Target, a bacterial ferredoxin: MATHFVTLITPEGETRLECSEDLSILDTASAHGLALPAVCRGGACSACVAKQVAGEAPDQSEQSYLSDEEVEAGYVLLCVAYARGECSFETHKTAEYLEQLAAKEV

Starting antibody Fv: VH: EVQLQQSGAELVKPGASVKLSCTSSGFSLLLYTLQWVKQRPEEGLEWIGRINPHIGEAKYDPKFQGKATITVDTSSNTAYLQLNSLTSEDTALYYCTRLDDTEYELYYYWGQGTLVTVSA VL: DIQMTQSPASLSASVGETVTITCRASGNISGSLSWFQQKQGKSPQLLVYSADTLADGVPSRFSGSGSGTQYSLKINSLQPEDFGTYYCQHLNSKPTTFGGGTKLEIK

This is the structural model for those sequences.
Amino acid sequence: MATHFVTLITPEGETRLECSEDLSILDTASAHGLALPAVCRGGACSACVAKQVAGEAPDQSEQSYLSDEEVEAGYVLLCVAYARGECSFETHKTAEYLEQLAAKEV
Amino acid sequence: EVQLQQSGAELVKPGASVKLSCTSSGFSLLLYTLQWVKQRPEEGLEWIGRINPHIGEAKYDPKFQGKATITVDTSSNTAYLQLNSLTSEDTALYYCTRLDDTEYELYYYWGQGTLVTVSA
Amino acid sequence: DIQMTQSPASLSASVGETVTITCRASGNISGSLSWFQQKQGKSPQLLVYSADTLADGVPSRFSGSGSGTQYSLKINSLQPEDFGTYYCQHLNSKPTTFGGGTKLEIK
């Protein structure tokens, strides 16, 4: 089973994890005792949102909350994100995400 | 106070279409996922689909593809469910519901339901 | 699609008893499971989300548990207001599905 190093930059510090391609980044963090925010766990809300700061884009094809533009900008729903290469994320980004969404008001 | 007010009961003929509405008061629909749920008499709940209003794109259960269309009008804070080619199997109570995950706590707001009766 | 098998389909119990309702998913849903209560003639109401987190205002006699494909709702010391129908729902895939429901009736 292929694995990749994922770095999670949380408010409490930086953690580097080895993630299987078959396990979400959120579930990998939980298995290593790192609690990350989650509510729906199904890619339908912003509770688990992070922002990618380096590396390979994860597979988050199951997410249904972020726009294509937001995905291209580096937003990731960790609960349905699967590593496909070495990558790094800033976690706990719900407030930032909602603020930028409100600023896009049509 | 958040409320979801659904449109009134519908009595329609087979083959017709109907468009149900769900209006939010108290909060904008813009930031939250809205879902539609079907419940036939004396049966369980069936998920029809959801929409994220800021994207405007809906996702559906495959058995409702082509049957249902979910849209939203954020300026009027109203979501819609259109049902096409009605049959007796579409006779059901239809709920709209909204997930609100403010402060990492999940709240579900449900409309009162709209009864659709399909009768020849 | 992930199918949800909810059991039992119906259950009779007395006030004060403890009951357990289960949902089994045909594939891993990673804790993306909610429990709802529906009383006759009313909209469903959320009891538990993320498998084991109680919704705001829900009495502590309710508890959820499980991971992977197996999930349970436990109701300790049943009260008269707890009788009704219970549903599970997963959100980890498209489409989202409900379990078939469990009708909890007073004995």
């Amino acid at each position: 089973m292929a694995t990749h190093f994922v770095t999670l930059i949380t408010p409490e510090g930086e953690t580097r994890l080895e993630c299987s391609e078959d396990l979400s980044i959120l579930d990998t963090a939980s298995a290593h005792g790192l609690a990350l925010p989650a509510v729906c766990r199904g890619g339908a809300c912003s509770a688990c949102v992070a922002k990618q700061v380096a590396g390979e884009a994860p597979d988050q094809s199951e997410q249904s909350y972020l726009s294509d533009e937001e995905v291209e900008a580096g937003y990731v729903l960790l609960c349905v994100a699967y590593a496909r290469g070495e990558c790094s994320f800033e976690t706990h980004k719900t407030a930032e995400y909602l603020e930028q969404l409100a600023a896009k008001e049509v | 106070e958040v409320q979801l007010q659904q449109s009134g009961a519908e009595l329609v003929k087979p083959g017709a279409s109907v468009k149900l509405s769900c209006t939010s008061s108290g909060f904008s629909l813009l930031l939250y996922t809205l879902q539609w749920v079907k419940q036939r008499p004396e049966e369980g709940l069936e998920w029809i689909g959801r929409i994220n209003p800021h994207i405007g794109e809906a996702k559906y259960d495959p058995k409702f593809q082509g049957k249902a269309t979910i849209t939203v009008d954020t300026s009027s804070n109203t979501a819609y469910l259109q049902l096409n080619s009605l049959t007796s199997e579409d006779t059901a109570l239809y709920y709209c519901t909204r997930l609100d995950d403010t402060e990492y706590e999940l709240y579900y707001y449900w409309g009162q339901g709209t009864l659709v009766t399909v009768s020849a | 699609d992930i199918q949800m098998t909810q059991s039992p389909a119906s259950l009779s119990a007395s006030v004060g008893e403890t009951v357990t309702i289960t949902c089994r998913a045909s594939g891993n849903i990673s804790g993306s499971l909610s429990w709802f209560q529906q009383k006759q003639g009313k909209s469903p109401q959320l009891l538990v989300y993320s498998a084991d987190t109680l919704a705001d205002g829900v009495p502590s006699r309710f508890s959820g548990s499980g991971s992977g494909t197996q999930y349970s709702l436990k109701i300790n010391s049943l009260q008269p207001e707890d009788f009704g129908t219970y549903y599970c729902q997963h959100l980890n895939s498209k489409p989202t599905t409900f379990g078939g429901g469990t009708k909890l009736e007073i004995k």

The site is built from the target's P37–A47 loop, a second loop running from E62 to S67, and the helical stretch around T94–K104. At the start, the heavy chain (HC) reaches both loops and the helix, while the light chain (LC) sits mainly against V39–R41. Residues are numbered sequentially along each chain, and those with no HC or LC label belong to the target. All structures here are modeled, so every effect on binding is a prediction and not a measurement. Each variant is built on and compared with the template, the best design up to that point.

HC D101R with LC G31L has a negative predicted effect. In the template, HC D101 in CDR-H3 hydrogen bonds to the S46 backbone, and LC G31 in CDR-L1 only grazes R41. Both replacements are much larger and may be hard to accommodate, but the variant cannot be placed reliably on the target, so its contacts offer no explanation.

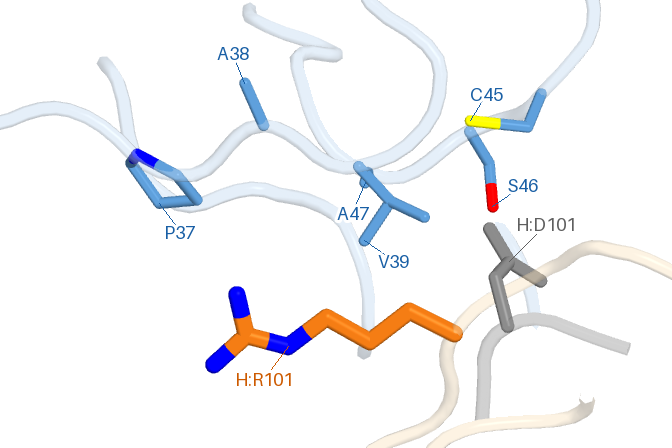
HC D101R near target V39, C45, S46 and A47, with the old side chain in gray, the new one in orange and target residues in blue. The close-ups each come from a single predicted structure, whose polar contacts are dashed; a bond that most other predictions lack is treated as absent in the text.

For HC D100N/D101N, the predicted effect is strongly positive. HC N101 packs against C45 and hydrogen bonds to S46, whereas position 100 has no stable target contact before or after. Nearby, HC E103 gains P37 and HC Y104 lets go of A47 and T94. Neutral amides keep the size and polarity of aspartate and are probably cheaper to bury, though the credit cannot be divided between them. This variant becomes the template.

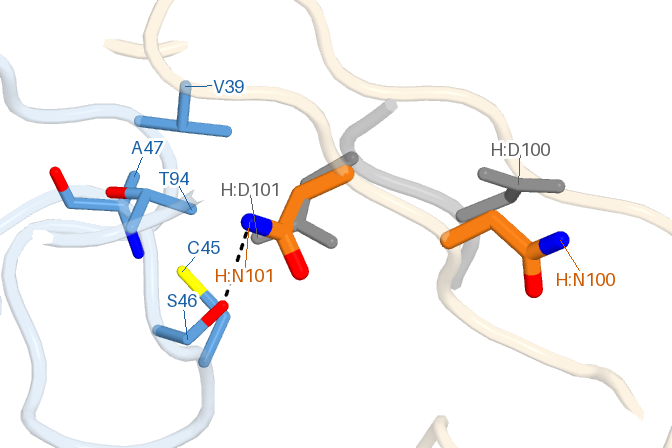
HC D100N/D101N with target V39, C45, S46, A47 and T94.

HC T102I with LC Y49M is predicted to have a strongly negative effect. The isoleucine reaches L98, where threonine only brushed the target, but the methionine gives up most of the framework tyrosine's packing on V39. HC N101 also trades its S46 hydrogen bond for one to Y65, and its CDR-H3 neighbors lose T94 and P37. The new hydrophobic contact seems not to repay these losses.

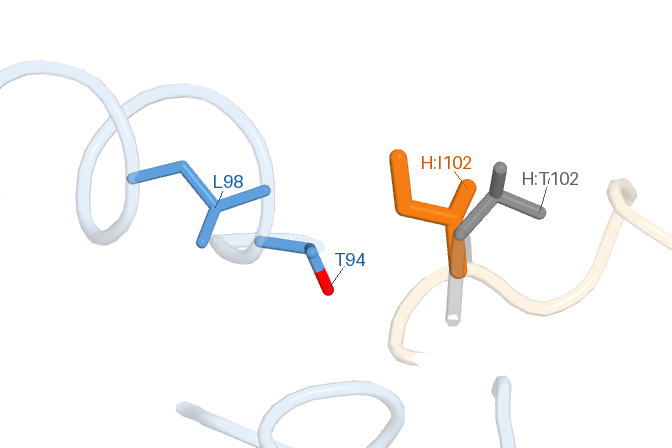
HC T102I with target T94 and L98.

The predicted effect of HC E103I with LC S30N is negative. HC I103 keeps the glutamate's contact with P37 but not those with H92 and T94, and LC N30 lacks the serine's hydrogen bond to D27. HC N101 gains backbone bonds to S46 and A47, yet CDR-H3 loses packing on C45 and V39. The shorter, branched isoleucine may cover this surface less well.

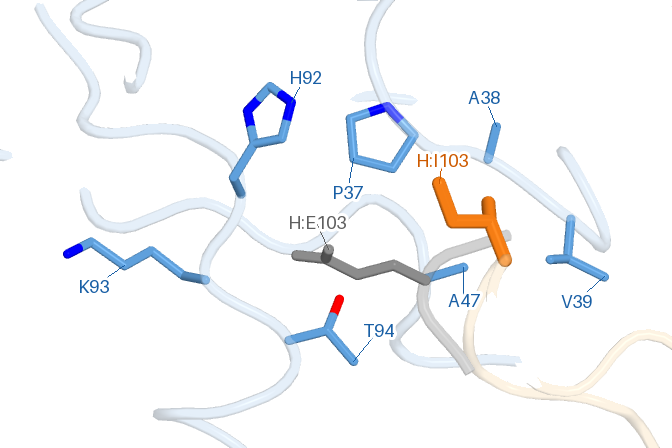
HC E103I with target P37, H92 and T94.

LC S30N/S32R gives a negative predicted effect. LC N30 retains the bonds to D27 and R41 and adds packing on D27. LC R32 replaces the serine's bond to the C40 backbone with a D27 salt bridge and bonds to the R41 and C79 backbones. These richer contacts do not explain the result, although putting an arginine against R41 could carry an electrostatic cost.

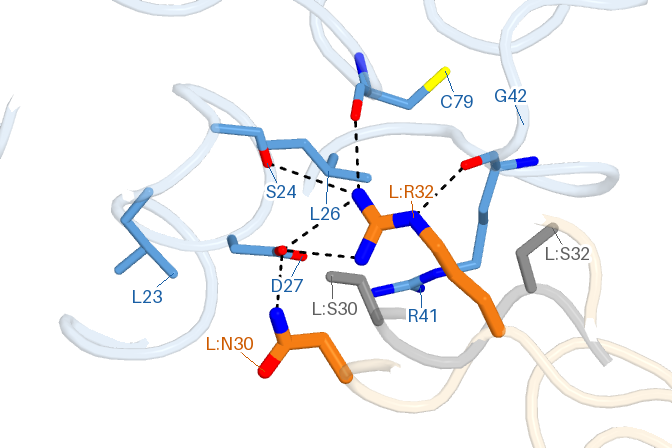
LC S30N/S32R with target D27, R41 and C79.

In CDR-H2, HC R50F/H54K is negative in its predicted effect. The phenylalanine packs on S64 but cannot hydrogen bond to it as the arginine did. The lysine preserves the histidine's bonds to Y97 and the Y65 backbone, and its contact with L101, but no longer packs on Y65. A flexible chain may be a poor substitute for a flat ring there.

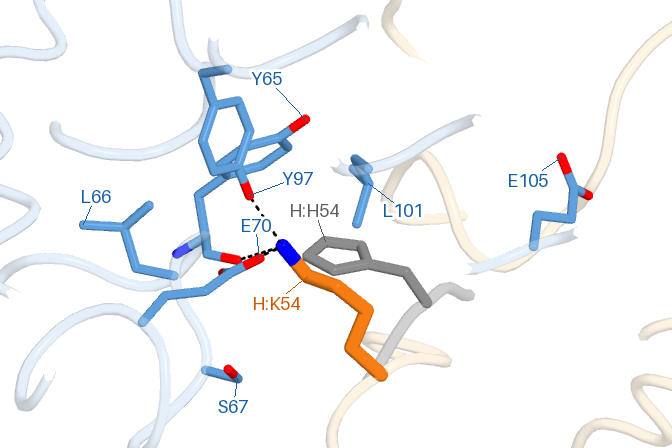
HC H54K with target Y65, Y97 and L101.

Combining HC Y104S with LC S32Y has a strongly negative predicted effect. Shrinking HC Y104 removes its packing on P37 and leaves no lasting contact. LC Y32 still lies against R41 but loses the serine's hydrogen bond to the C40 backbone. Each chain gives up a hold on the same target loop, and either loss could be responsible.

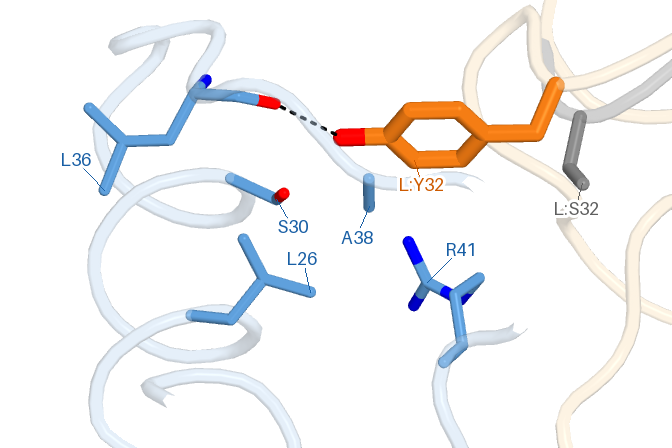
LC S32Y with target L36, A38 and R41, with the old binder overlaid on the new pose.

With LC S30Y/G31E, the predicted effect is negative. The tyrosine exchanges the serine's D27 hydrogen bond for packing on L23 and D27. The glutamate forms a salt bridge with R41, which glycine hardly reached, but also comes close to the negatively charged D27. Repulsion there may cancel the benefit of the salt bridge.

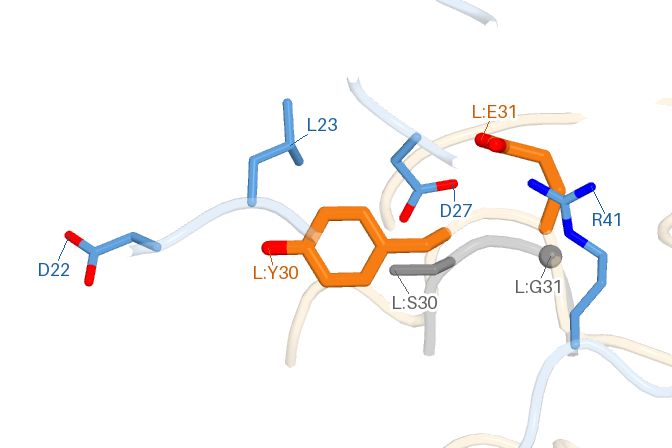
LC S30Y/G31E with target L23, D27 and R41.

HC H54L with LC S30N produces a strongly negative predicted effect. LC N30 keeps the serine's hydrogen bonds, while HC L54 retains only L101, losing the bonds to Y65 and Y97 and the packing on Y65. Bonds from HC L31, T33 and N52 to the target backbone disappear too. This suggests that a polar side chain at HC 54 helps seat the surrounding loops.

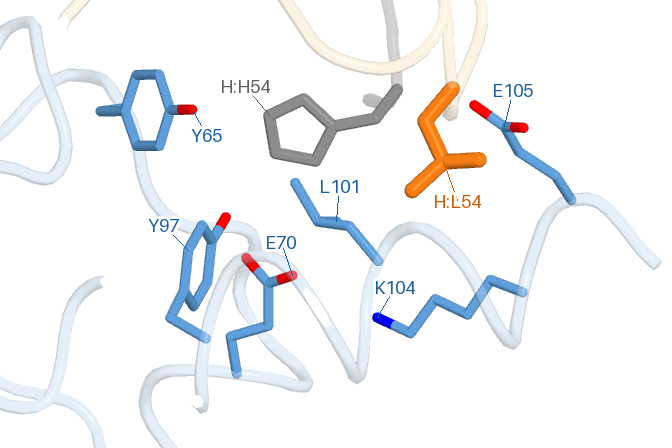
HC H54L with target Y65, Y97 and L101.

For HC L30Y with LC P95A, the predicted effect is strongly positive. In CDR-H1, the leucine packed only on E105, and the tyrosine extends across L101, K104 and E105. A broad ring suits a helix face made of leucine and the aliphatic stems of charged residues. LC 95 has no stable contact in either form but could affect the shape of CDR-L3, so the tyrosine cannot take sole credit. HC R50 loses its bond to S64. Both substitutions enter the template.

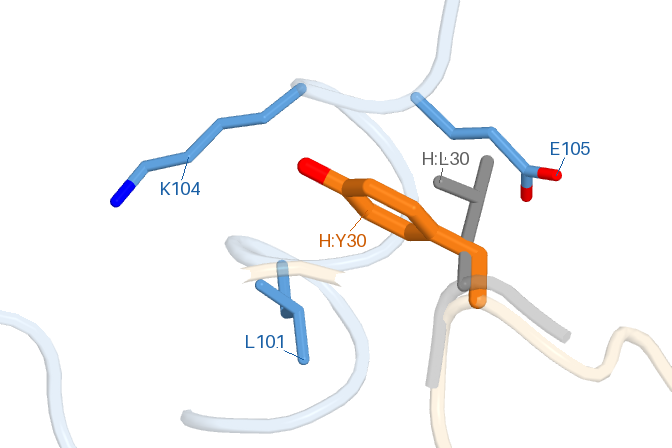
HC L30Y with target L101, K104 and E105.

HC N52P with LC S93T is predicted to have a positive effect. The proline gives up a hydrogen bond to the S64 backbone and makes little contact. In CDR-L3, the threonine trades the serine's backbone bond with G42 for a hydrogen bond to E62 and packs on G42, E62 and V80. Its added methyl plausibly improves the fit while keeping a hydroxyl available. Although the LC loses contacts with V39 and a backbone bond to R41, this pair is carried forward into the template.

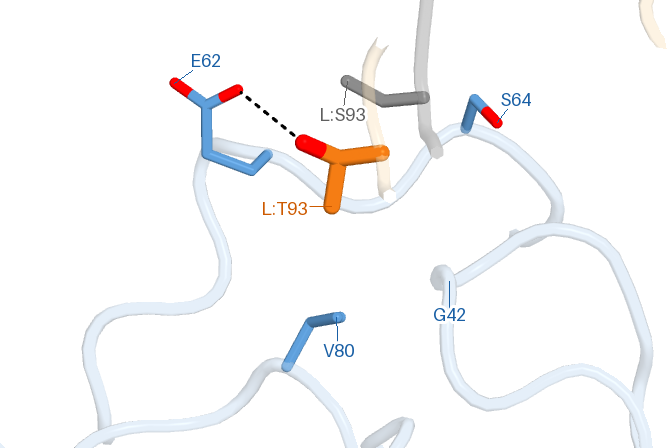
LC S93T with target G42, E62, S64 and V80.

The predicted effect of HC N101Y with LC S32V is strongly negative. The tyrosine packs widely, from V39 to L98, and bonds to S46 and Y65, but the asparagine's backbone pairing with A47 is lost, as is the bond from HC E103 to A38. LC V32 packs on R41 just as serine did. The larger residue at HC 101 may push CDR-H3 out of register despite its added contacts.

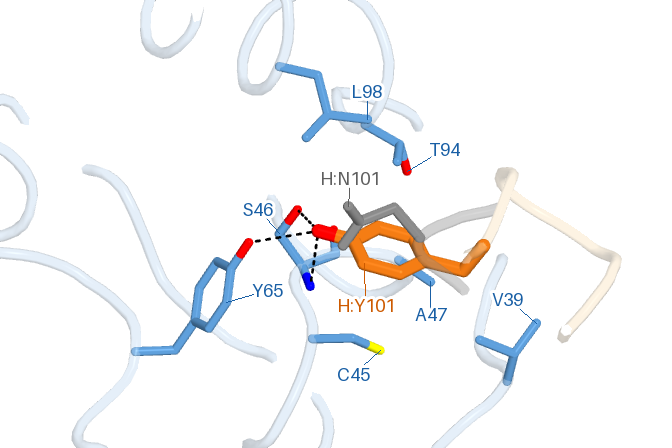
HC N101Y with target V39, C45, S46, A47, Y65 and L98.

LC S50T/L91F is roughly neutral in its predicted effect. The phenylalanine keeps the leucine's packing on C40 and G42 and adds A44, while the threonine in CDR-L2 loses the serine's hydrogen bond to R41. The gain and loss may offset each other, or both may be minor. The template stays as it is.

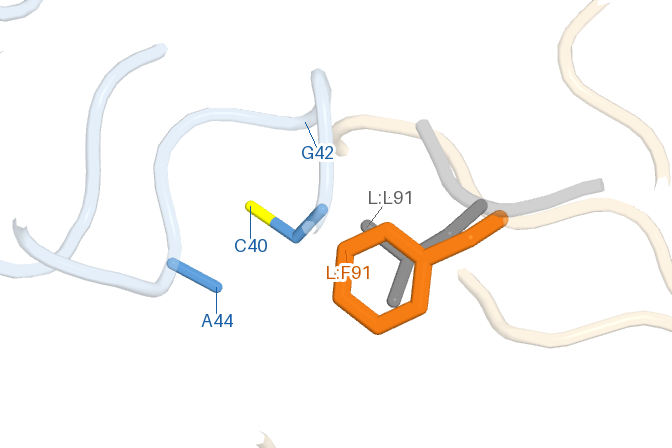
LC L91F with target C40, G42 and A44.

HC N100W with LC S50W has a strongly negative predicted effect. HC W100 finds no stable contact where asparagine brushed V39 and C45, and LC W50 packs on R41 instead of hydrogen bonding to it. CDR-H3 loses its bonds to the A38 and A47 backbones and its contact with L98, suggesting that one or both large rings displace it.

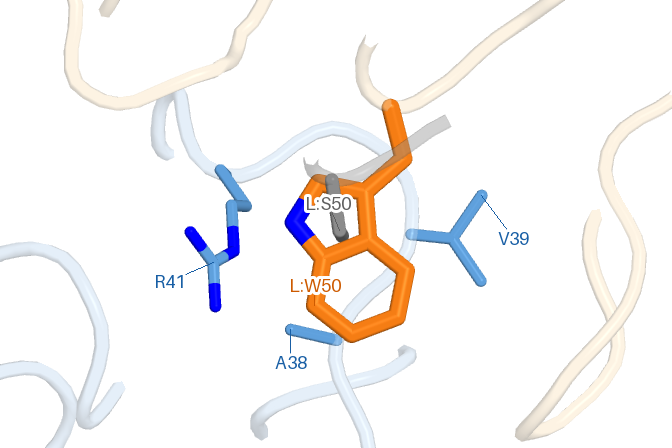
LC S50W with target A38, V39 and R41.

For LC S30G/L91P, the predicted effect is strongly negative. LC S30 is only marginally in contact in this template, so glycine removes little directly. The proline, however, loses most of the leucine's packing on C40 and G42 and may distort CDR-L3. HC N101 also loses its bonds to the S46 and A47 backbones.

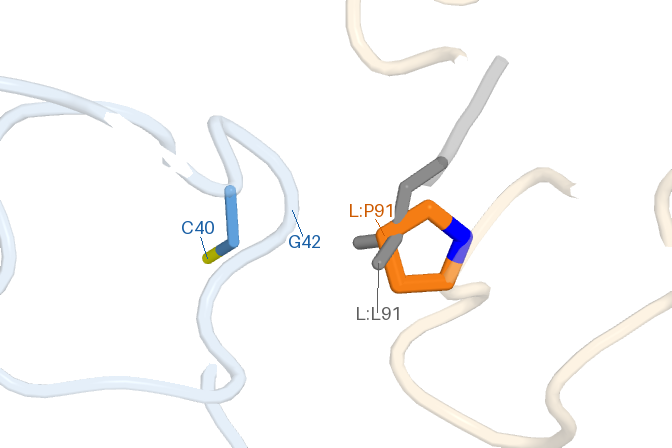
LC L91P with target C40 and G42.

LC L91D/T93I gives a strongly negative predicted effect. The aspartate scarcely reaches C40 and G42, putting a charge where a hydrophobic side chain had packed. The isoleucine still touches E62 but cannot hydrogen bond to it, and loses G42 and V80. Both substitutions appear to loosen the hold of CDR-L3.

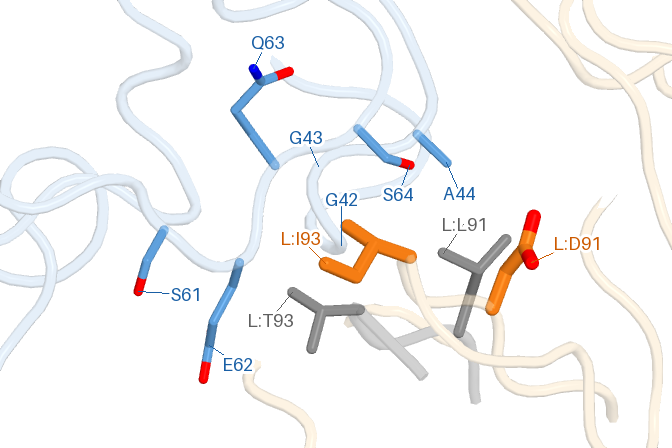
LC L91D/T93I with target G42, A44 and E62.

The best design overall carries HC L30Y/N52P/D100N/D101N and LC S93T/P95A. Its predicted effect relative to the start is strongly positive, and its interface is modeled with confidence.

Final sequence: VH: EVQLQQSGAELVKPGASVKLSCTSSGFSLYLYTLQWVKQRPEEGLEWIGRIPPHIGEAKYDPKFQGKATITVDTSSNTAYLQLNSLTSEDTALYYCTRLNNTEYELYYYWGQGTLVTVSA VL: DIQMTQSPASLSASVGETVTITCRASGNISGSLSWFQQKQGKSPQLLVYSADTLADGVPSRFSGSGSGTQYSLKINSLQPEDFGTYYCQHLNTKATTFGGGTKLEIK

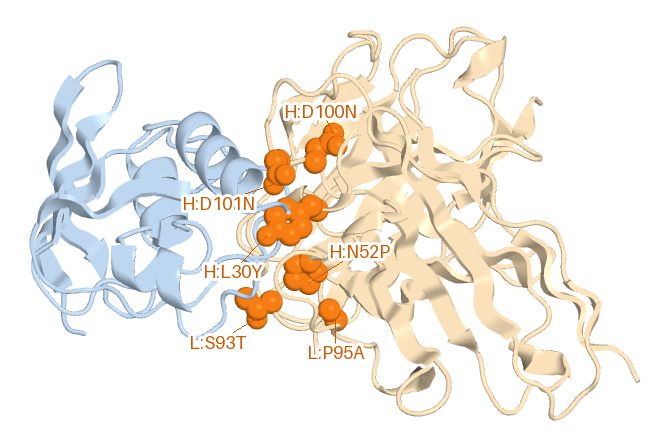
The final complex, with the target in pale blue, the binder in pale orange and the side chains that differ from the start as orange spheres.

The predictions favor a binder that meets the target's loops with well-placed hydrogen bonds and covers its helix with hydrophobic side chains. At S46 and A47, they favor a compact, neutral amide at HC 101, with HC E103 alongside on P37 and A38 and HC T33 bonding to the A44 backbone. The helix face from L101 to E105 suits an aromatic ring at HC 30 beside HC L31, and Y65 suits the polar ring of HC H54. On the LC side, C40 and G42 call for leucine or phenylalanine at 91, E62 and V80 for threonine at 93, and R41 for small polar residues at 32 and 50.

The predictions disfavor bulky residues at HC 100 and 101 or LC 32 and 50, replacing HC H54 or Y104, proline or aspartate at LC 91, and added charge near the D27/R41 pair. Because all substitutions come in pairs, these preferences are inferences. Extra contacts alone are a poor guide, and they deserve particular suspicion when CDR-H3 gives up its bonds to the target backbone to make room for them.